# Side-chain swaps in a minibinder against a universal stress protein

The target is a universal stress protein from Desulfobacterales, possibly a single domain of it.

Target sequence: MMFPVKKILSPTDFSKPSQYGLNAAIEMATQYEAELLLVHVIASIPFIAGTYSMSGARSVQMVEAMQEEASNQMEKLVASTIPDHLRCDARVIQGQPAEAIVRLAKEEDVGLIVIATHGYSGFNRFLFGSVAERVVRTAHCPVLTIRPSESQ

Starting minibinder: MELEIFIPIKDEEKEYTDEVLIAKALEEVAEMLREILLLLLKGYEITAEREGDHFVIRIRKKN

Predicted starting complex, target first:
Amino acid sequence: MMFPVKKILSPTDFSKPSQYGLNAAIEMATQYEAELLLVHVIASIPFIAGTYSMSGARSVQMVEAMQEEASNQMEKLVASTIPDHLRCDARVIQGQPAEAIVRLAKEEDVGLIVIATHGYSGFNRFLFGSVAERVVRTAHCPVLTIRPSESQ
Amino acid sequence: MELEIFIPIKDEEKEYTDEVLIAKALEEVAEMLREILLLLLKGYEITAEREGDHFVIRIRKKN
């Protein structure tokens, strides 16, 4: 069931740590001749709307701006990192990061999720360390985690 | 650098012995054999064990 892998999911938050995961996913997708599904999750915005006392229309505008910026970053990442021979489906989606990743993996019949685990402080966003742990716990397919060496 | 592969153990597989699970996990990663052998030659360690609801293959540098 796990092999042959037809599709590999690689989440990114555009950070250096997430790039270790993407590099491994590219290697795996190349080796298995699998499609790479590259995804970035924009957190849901009830927090932003509540923090700034925004109306519904303003909240929609802010989410749209965040999605446009993330899409631009995704286009740049694909152009600079994804080899031409590799089929890549790049997506920007909204939701709670771990839940959105696992849901997408199930919907797309992903056979392997490749994700970088946490580094140390300065990871600020908390997002990928705790996201990786939750993805491992809840995914229905194998998860390959990459933990960068602290000294490197 | 450390790599870990978390393979979910299905409900019907939870009664399997560790030996059967190891055999199934190795079969599932057989296509990665060349990469695994290359990592072993570079001084990486590979271990495999059951951890809760997952079978975990760990690949880490031996320093």

Nobody has measured binding here, and every structure and outcome comes from a computer model.

## Step 1: P8K

We begin with P8K, in the binder's first strand, and it ranks worse than the starting design, our baseline. A rigid proline gives way to a long, positively charged lysine. The model cannot place either version on the target with confidence, so we have no contacts to explain the drop.

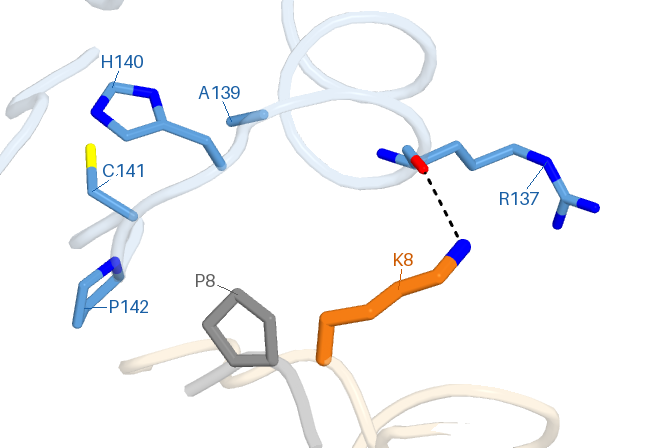
P8K near target H140, C141 and P142, with the old side chain in gray, the new one in orange and the target's residues in blue. These views use one predicted model apiece and draw its polar contacts as dashes; only those that persist from model to model count as bonds in the text.

## Step 2: L3A

Next comes L3A, in the same strand, and it ties with the baseline. Alanine removes most of leucine's hydrophobic bulk, but the binder's position is uncertain before and after, so we learn little about what this site needs.

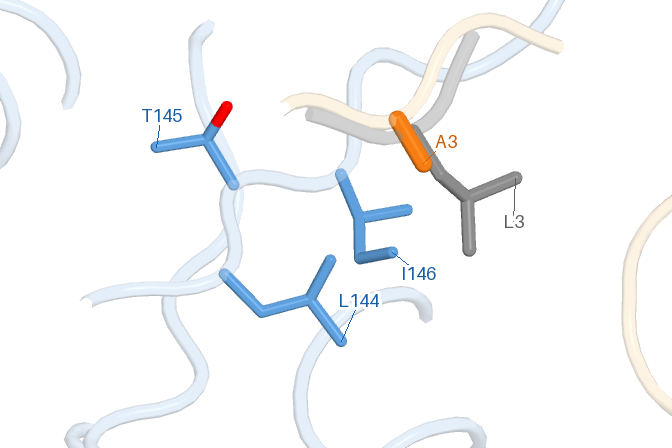
L3A beside target L144, T145 and I146.

## Step 3: E28A and M32F

Two swaps in the binder's first helix, E28A and M32F, leave the ranking about where it is. Contacts do appear. A28 rests against target M1, while F32 lies among target F3, M28, Y32 and L112 and makes a backbone hydrogen bond to that tyrosine. An aromatic ring seems a natural fit for such hydrophobic neighbours, yet the pair brings no advantage, and we keep the baseline.

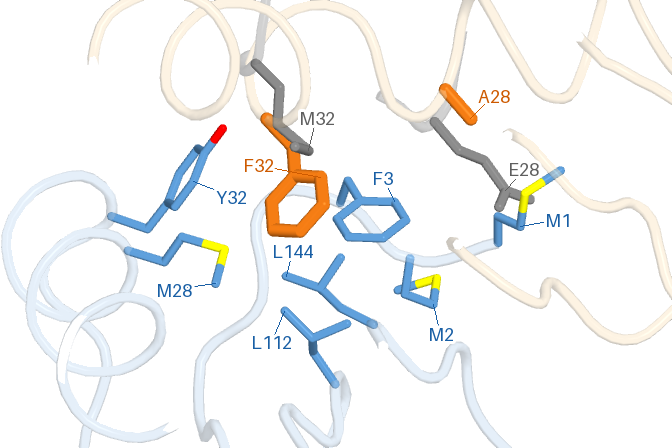
M32F and E28A, with target residues including M1, F3, M28, Y32 and L112.

## Step 4: L3I and K42R

With L3I in the first strand and K42R in the first helix, the prediction is essentially unchanged. Both swaps are conservative, one reshaping a hydrophobic side chain and the other preserving a positive charge. The binder still has no reliable placement, and neither swap is kept.

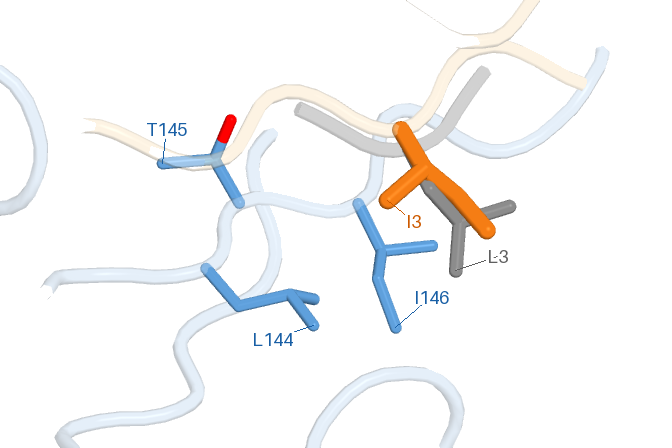
L3I alongside target L144, T145 and I146.

## Step 5: L3I and R34P

Now we pair L3I with R34P, in the first helix, and the design comes out ahead in the prediction. The binder finds a defined position, with I3 against target L144 and P34 against target Q31.

Isoleucine's branched side chain suits a strand and a hydrophobic partner, while proline restricts the backbone and may reshape the helix. Since L3I with K42R gave no gain, it is tempting to credit the proline, but we have not seen it alone. Both swaps enter the baseline.

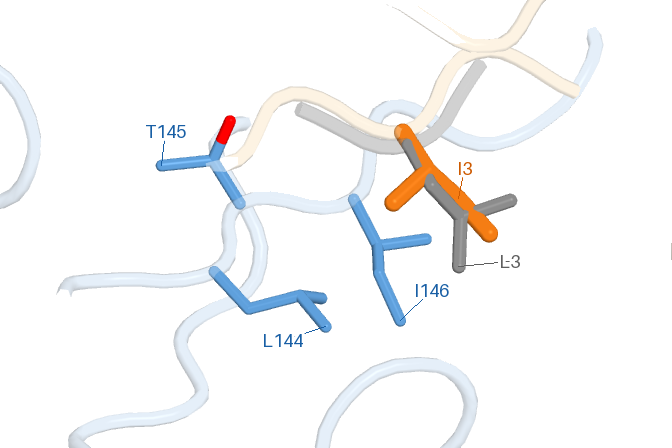
L3I and the target stretch from L144 to I146.

## Step 6: L33E

L33E, in the first helix, underperforms in silico. The baseline's leucine only grazes target Y32, yet with glutamate the model is no longer sure where the binder sits. So light a contact hardly explains that. Perhaps a charge is unwelcome in these hydrophobic surroundings, or the binder's fold needs the leucine. L33 stays.

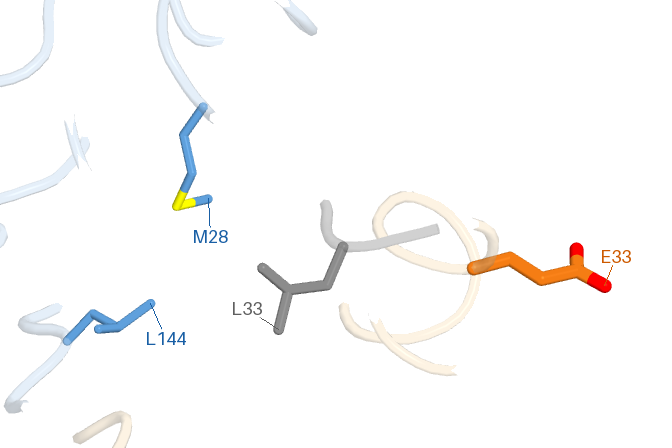
L33E, with the variant laid onto the earlier design's pose, near target M28 and L144.

## Step 7: P34K and H54Y

The combination of P34K in the first helix and H54Y in the third strand is predicted to bind worse. In the baseline, P34 meets target Q31, and H54 hydrogen-bonds to the backbone of target V136 while leaning on target R137. After the swaps, the placement becomes unreliable.

Tyrosine is longer than histidine and may be unable to make the same bond, and lysine lacks proline's rigidity. Either could be responsible, and we drop both.

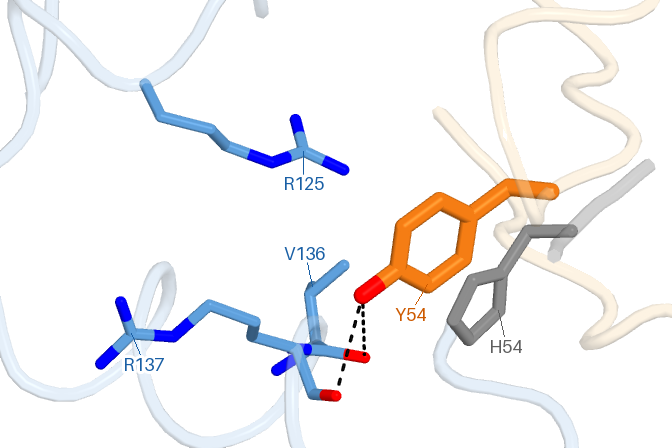
H54Y with target R125, V136 and R137.

## Step 8: E2I and F6L

Back in the first strand, E2I with F6L is inferior by the score, so the baseline stands. Binder E2 has a salt bridge and a backbone hydrogen bond with target R147. Binder F6 covers target V136 and T145, and its backbone bonds to target V143. This is strand pairing, reinforced by side chains.

The variant loses its defined position. Isoleucine cannot form the salt bridge, and leucine offers less surface than phenylalanine, though we cannot say which matters more.

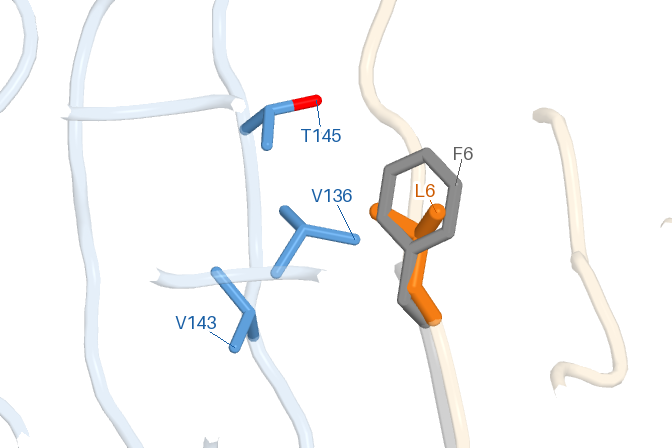
F6L next to target V136, V143 and T145.

## Step 9: E27R and E31P

E27R and E31P, both in the first helix, together outperform the baseline in silico. Binder position 27 has no lasting contact with the target, whichever charge it carries. Binder E31 lies against target F3 and makes a backbone hydrogen bond to target Y32, whereas P31 simply sits against that tyrosine. Binder E28 also lets go of target M2, and binder M32 of target F3.

So a design can shed contacts and still rise. Proline often sits well against an aromatic ring, which may help, but the arginine could contribute indirectly. We carry both forward.

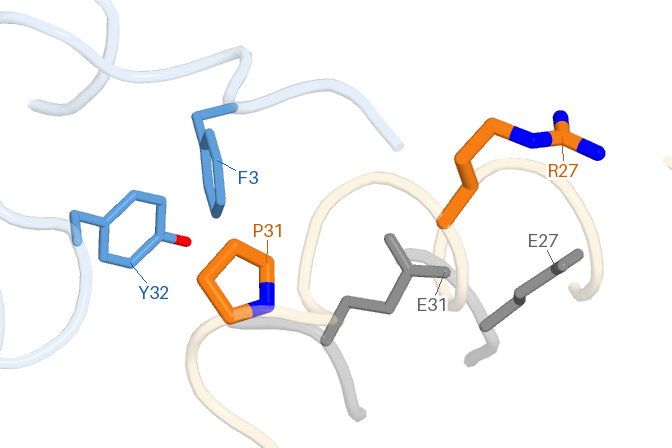
E31P and E27R, with target F3 and Y32.

## Step 10: M32A and K61P

Putting M32A in the first helix and K61P in a loop makes no real difference to the ranking. Binder M32 touches target M28 and L144, and alanine reaches only M28. Position 61 stays clear of the target in both versions. The methionine's longer reach looks dispensable, unless the proline masks a cost. Neither swap is adopted.

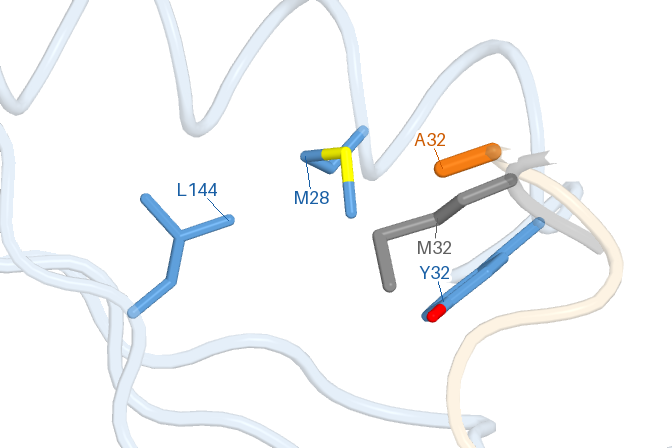
M32A among target M28, Y32 and L144.

## Step 11: E35L

A single swap in the first helix, E35L, is predicted to bind better. Binder E35 sits close to target E27, putting negative charge beside negative charge. Leucine is neutral and just brushes target E27 and M28. With so little new packing, relief of the repulsion is the likely explanation. L35 joins the baseline.

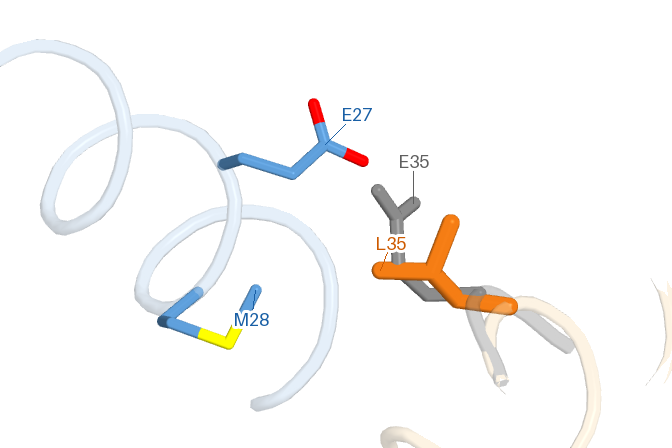
E35L beside target E27 and M28.

## Step 12: E49S

In the second strand, E49S ranks level with the baseline. This also removes a negative charge, but neither glutamate nor serine has a persistent partner on the target. There is apparently no repulsion to relieve, and E49 remains.

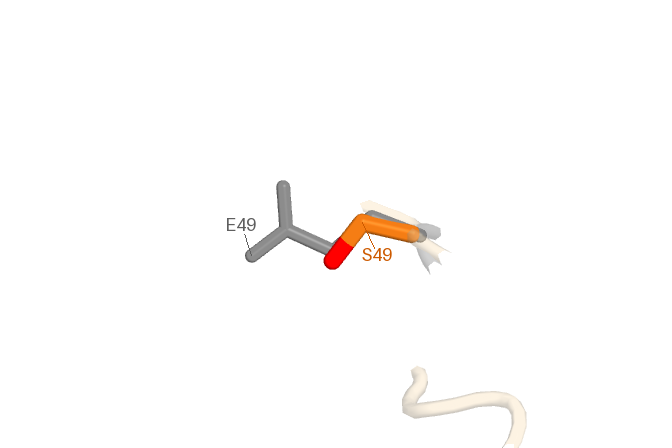
E49S, with no target residue close enough to be drawn.

## Step 13: V29I

V29I, in the first helix, comes out neither ahead nor behind. Valine and the slightly larger isoleucine both skim target Y32. Binder P31 picks up a contact with target Q31, with no evident benefit, so we stay with valine.

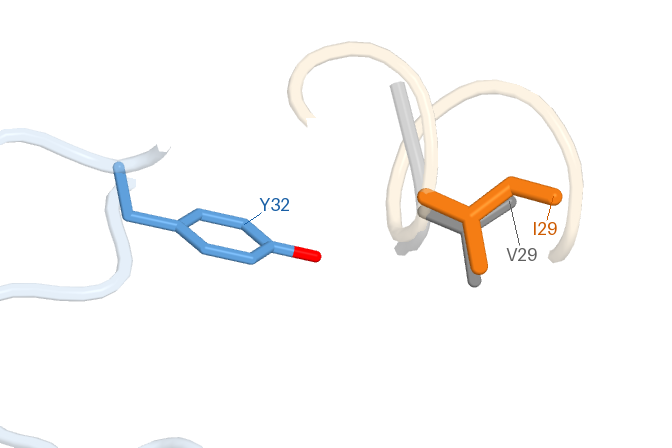
V29I near target Y32.

## Step 14: M32A and I46A

We try M32A with I46A, in the second strand, and this design is superior by the score. Binder M32 contacts target M28, Y32 and L144, and alanine retains only M28. Position 46 has no stable target contact before or after.

Around them, the interface rearranges. Binder E4 gains a backbone hydrogen bond to target T145, binder V29 reaches target P142, and binder P31 reaches target V5. Meanwhile, binder I3 leaves target I146, and binder E28 loses its backbone bond to target Y32.

Smaller side chains may let the binder settle differently. However, M32A gave no gain with K61P on an earlier baseline, so we can credit only the pair. Both are kept.

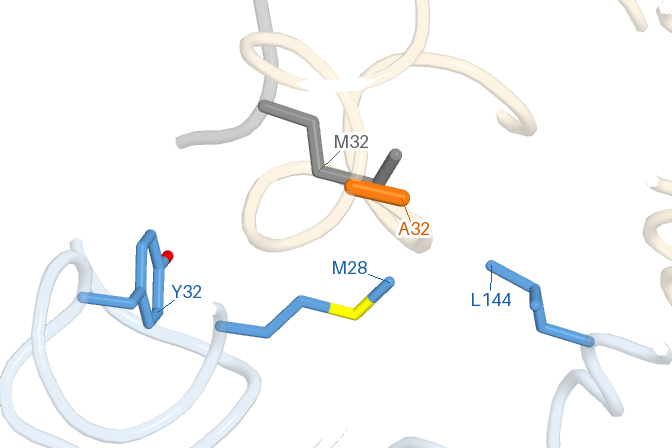
M32A, shown with target M28, Y32 and L144.

## Step 15: P31E and P34R

P31E and P34R restore the starting residues at these helix positions, and the design ranks far worse. Binder P31 nestles among target V5, I8 and Y32. Glutamate keeps the tyrosine and adds a backbone hydrogen bond to it, but gives up V5 and I8. Binder R34 actually makes fuller contact with target Q31 than P34 does, while binder A32 parts from target M28.

The lost hydrophobic packing plausibly outweighs the polar gains, and the backbone may also need proline's constraint. We cannot divide the blame, and both prolines stay.

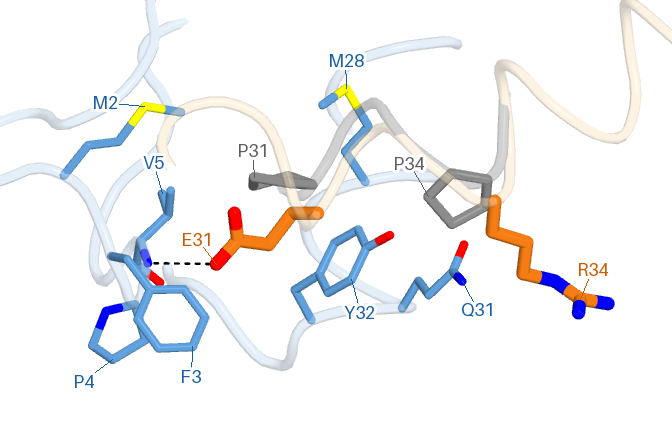
P31E and P34R, with target residues including V5, M28, Q31 and Y32.

## Step 16: A30K and L35S

Also in the first helix, A30K with L35S falls behind in the prediction. Alanine and lysine both lie against target Y32. Binder L35 lightly touches target M28, and serine lightly touches target E27 and M28. These similar contacts do not explain the decline, although both swaps add polarity near hydrophobic residues. The baseline holds.

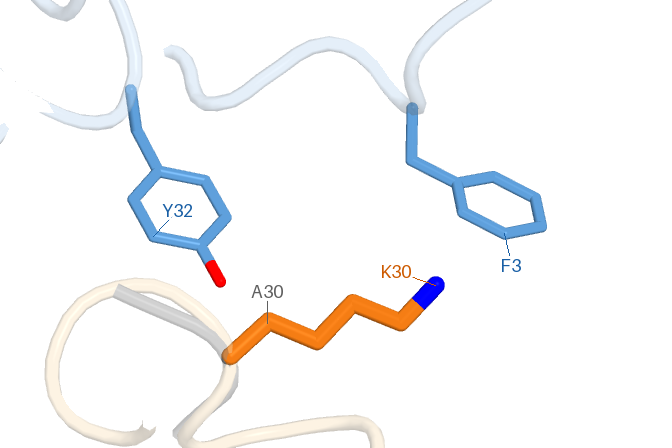
A30K next to target F3 and Y32.

## Step 17: I7V and L38A

I7V in the first strand and L38A in the first helix together rank better. Valine preserves isoleucine's contact with target P142, and position 38 has no consistent target contact in either form. Both swaps trim hydrophobic bulk, but the contacts reveal no reason for the gain. Both go into the baseline.

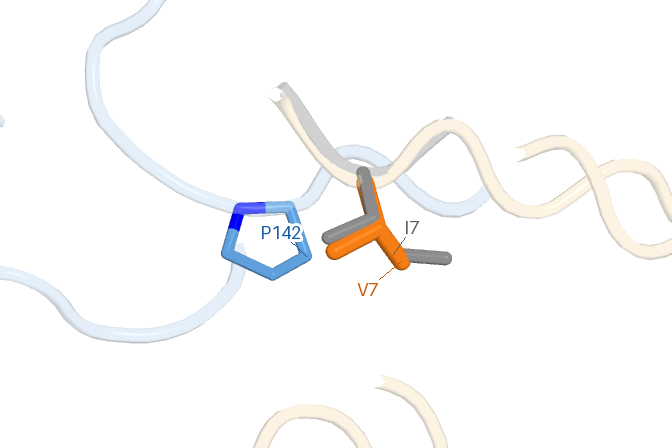
I7V against target P142.

## The final design

That last baseline is the best overall. It carries L3I, I7V, E27R, E31P, M32A, R34P, E35L, L38A and I46A, ranks far better than the start, and has a confidently predicted interface.

Final sequence: MEIEIFVPIKDEEKEYTDEVLIAKALREVAPALPLILALLLKGYEATAEREGDHFVIRIRKKN

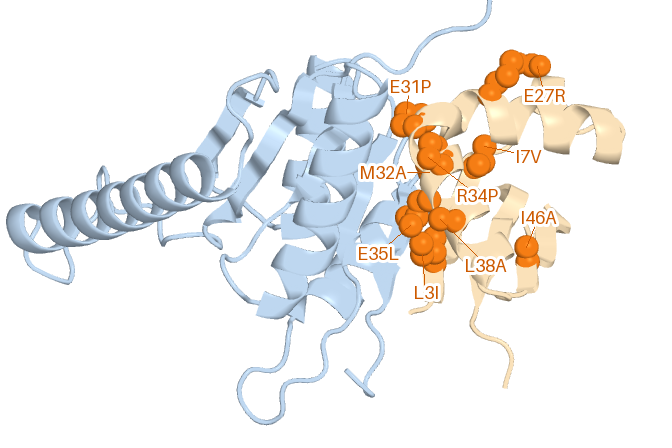
The whole final complex, with the target in pale blue, the binder in pale orange and the side chains that differ from the start as orange spheres.

## What this target wants from a binder

The predictions favor a binder strand paired with target V143 to R147, through backbone hydrogen bonds from binder E2, E4 and F6. They favor an acidic residue at position 2, facing target R147, and an aromatic one at 6, over target V136 and T145. Hydrophobic side chains line the rest: binder M1 on target I146, I3 and I5 on target L144, V7 on target P142, and P8 on target C141 and P142. From the third strand, binder H54 adds a hydrogen bond to the backbone of target V136.

In the helix, the model prefers compact, nonpolar residues. Binder V29 meets target P142, A30 meets target Y32, P31 fits among target V5, I8 and Y32, and A32 meets target M28. It also favors keeping P34 alongside P31, and leucine at 33 and 35.

The clearest things to avoid, each seen in a single swap, are glutamate at binder position 35 near target E27, glutamate at 33 and, in the starting design at least, lysine at 8. Most other preferences rest on paired swaps or on modelled contacts alone. The largest predicted setback comes from replacing the prolines at 31 and 34 together with charged residues.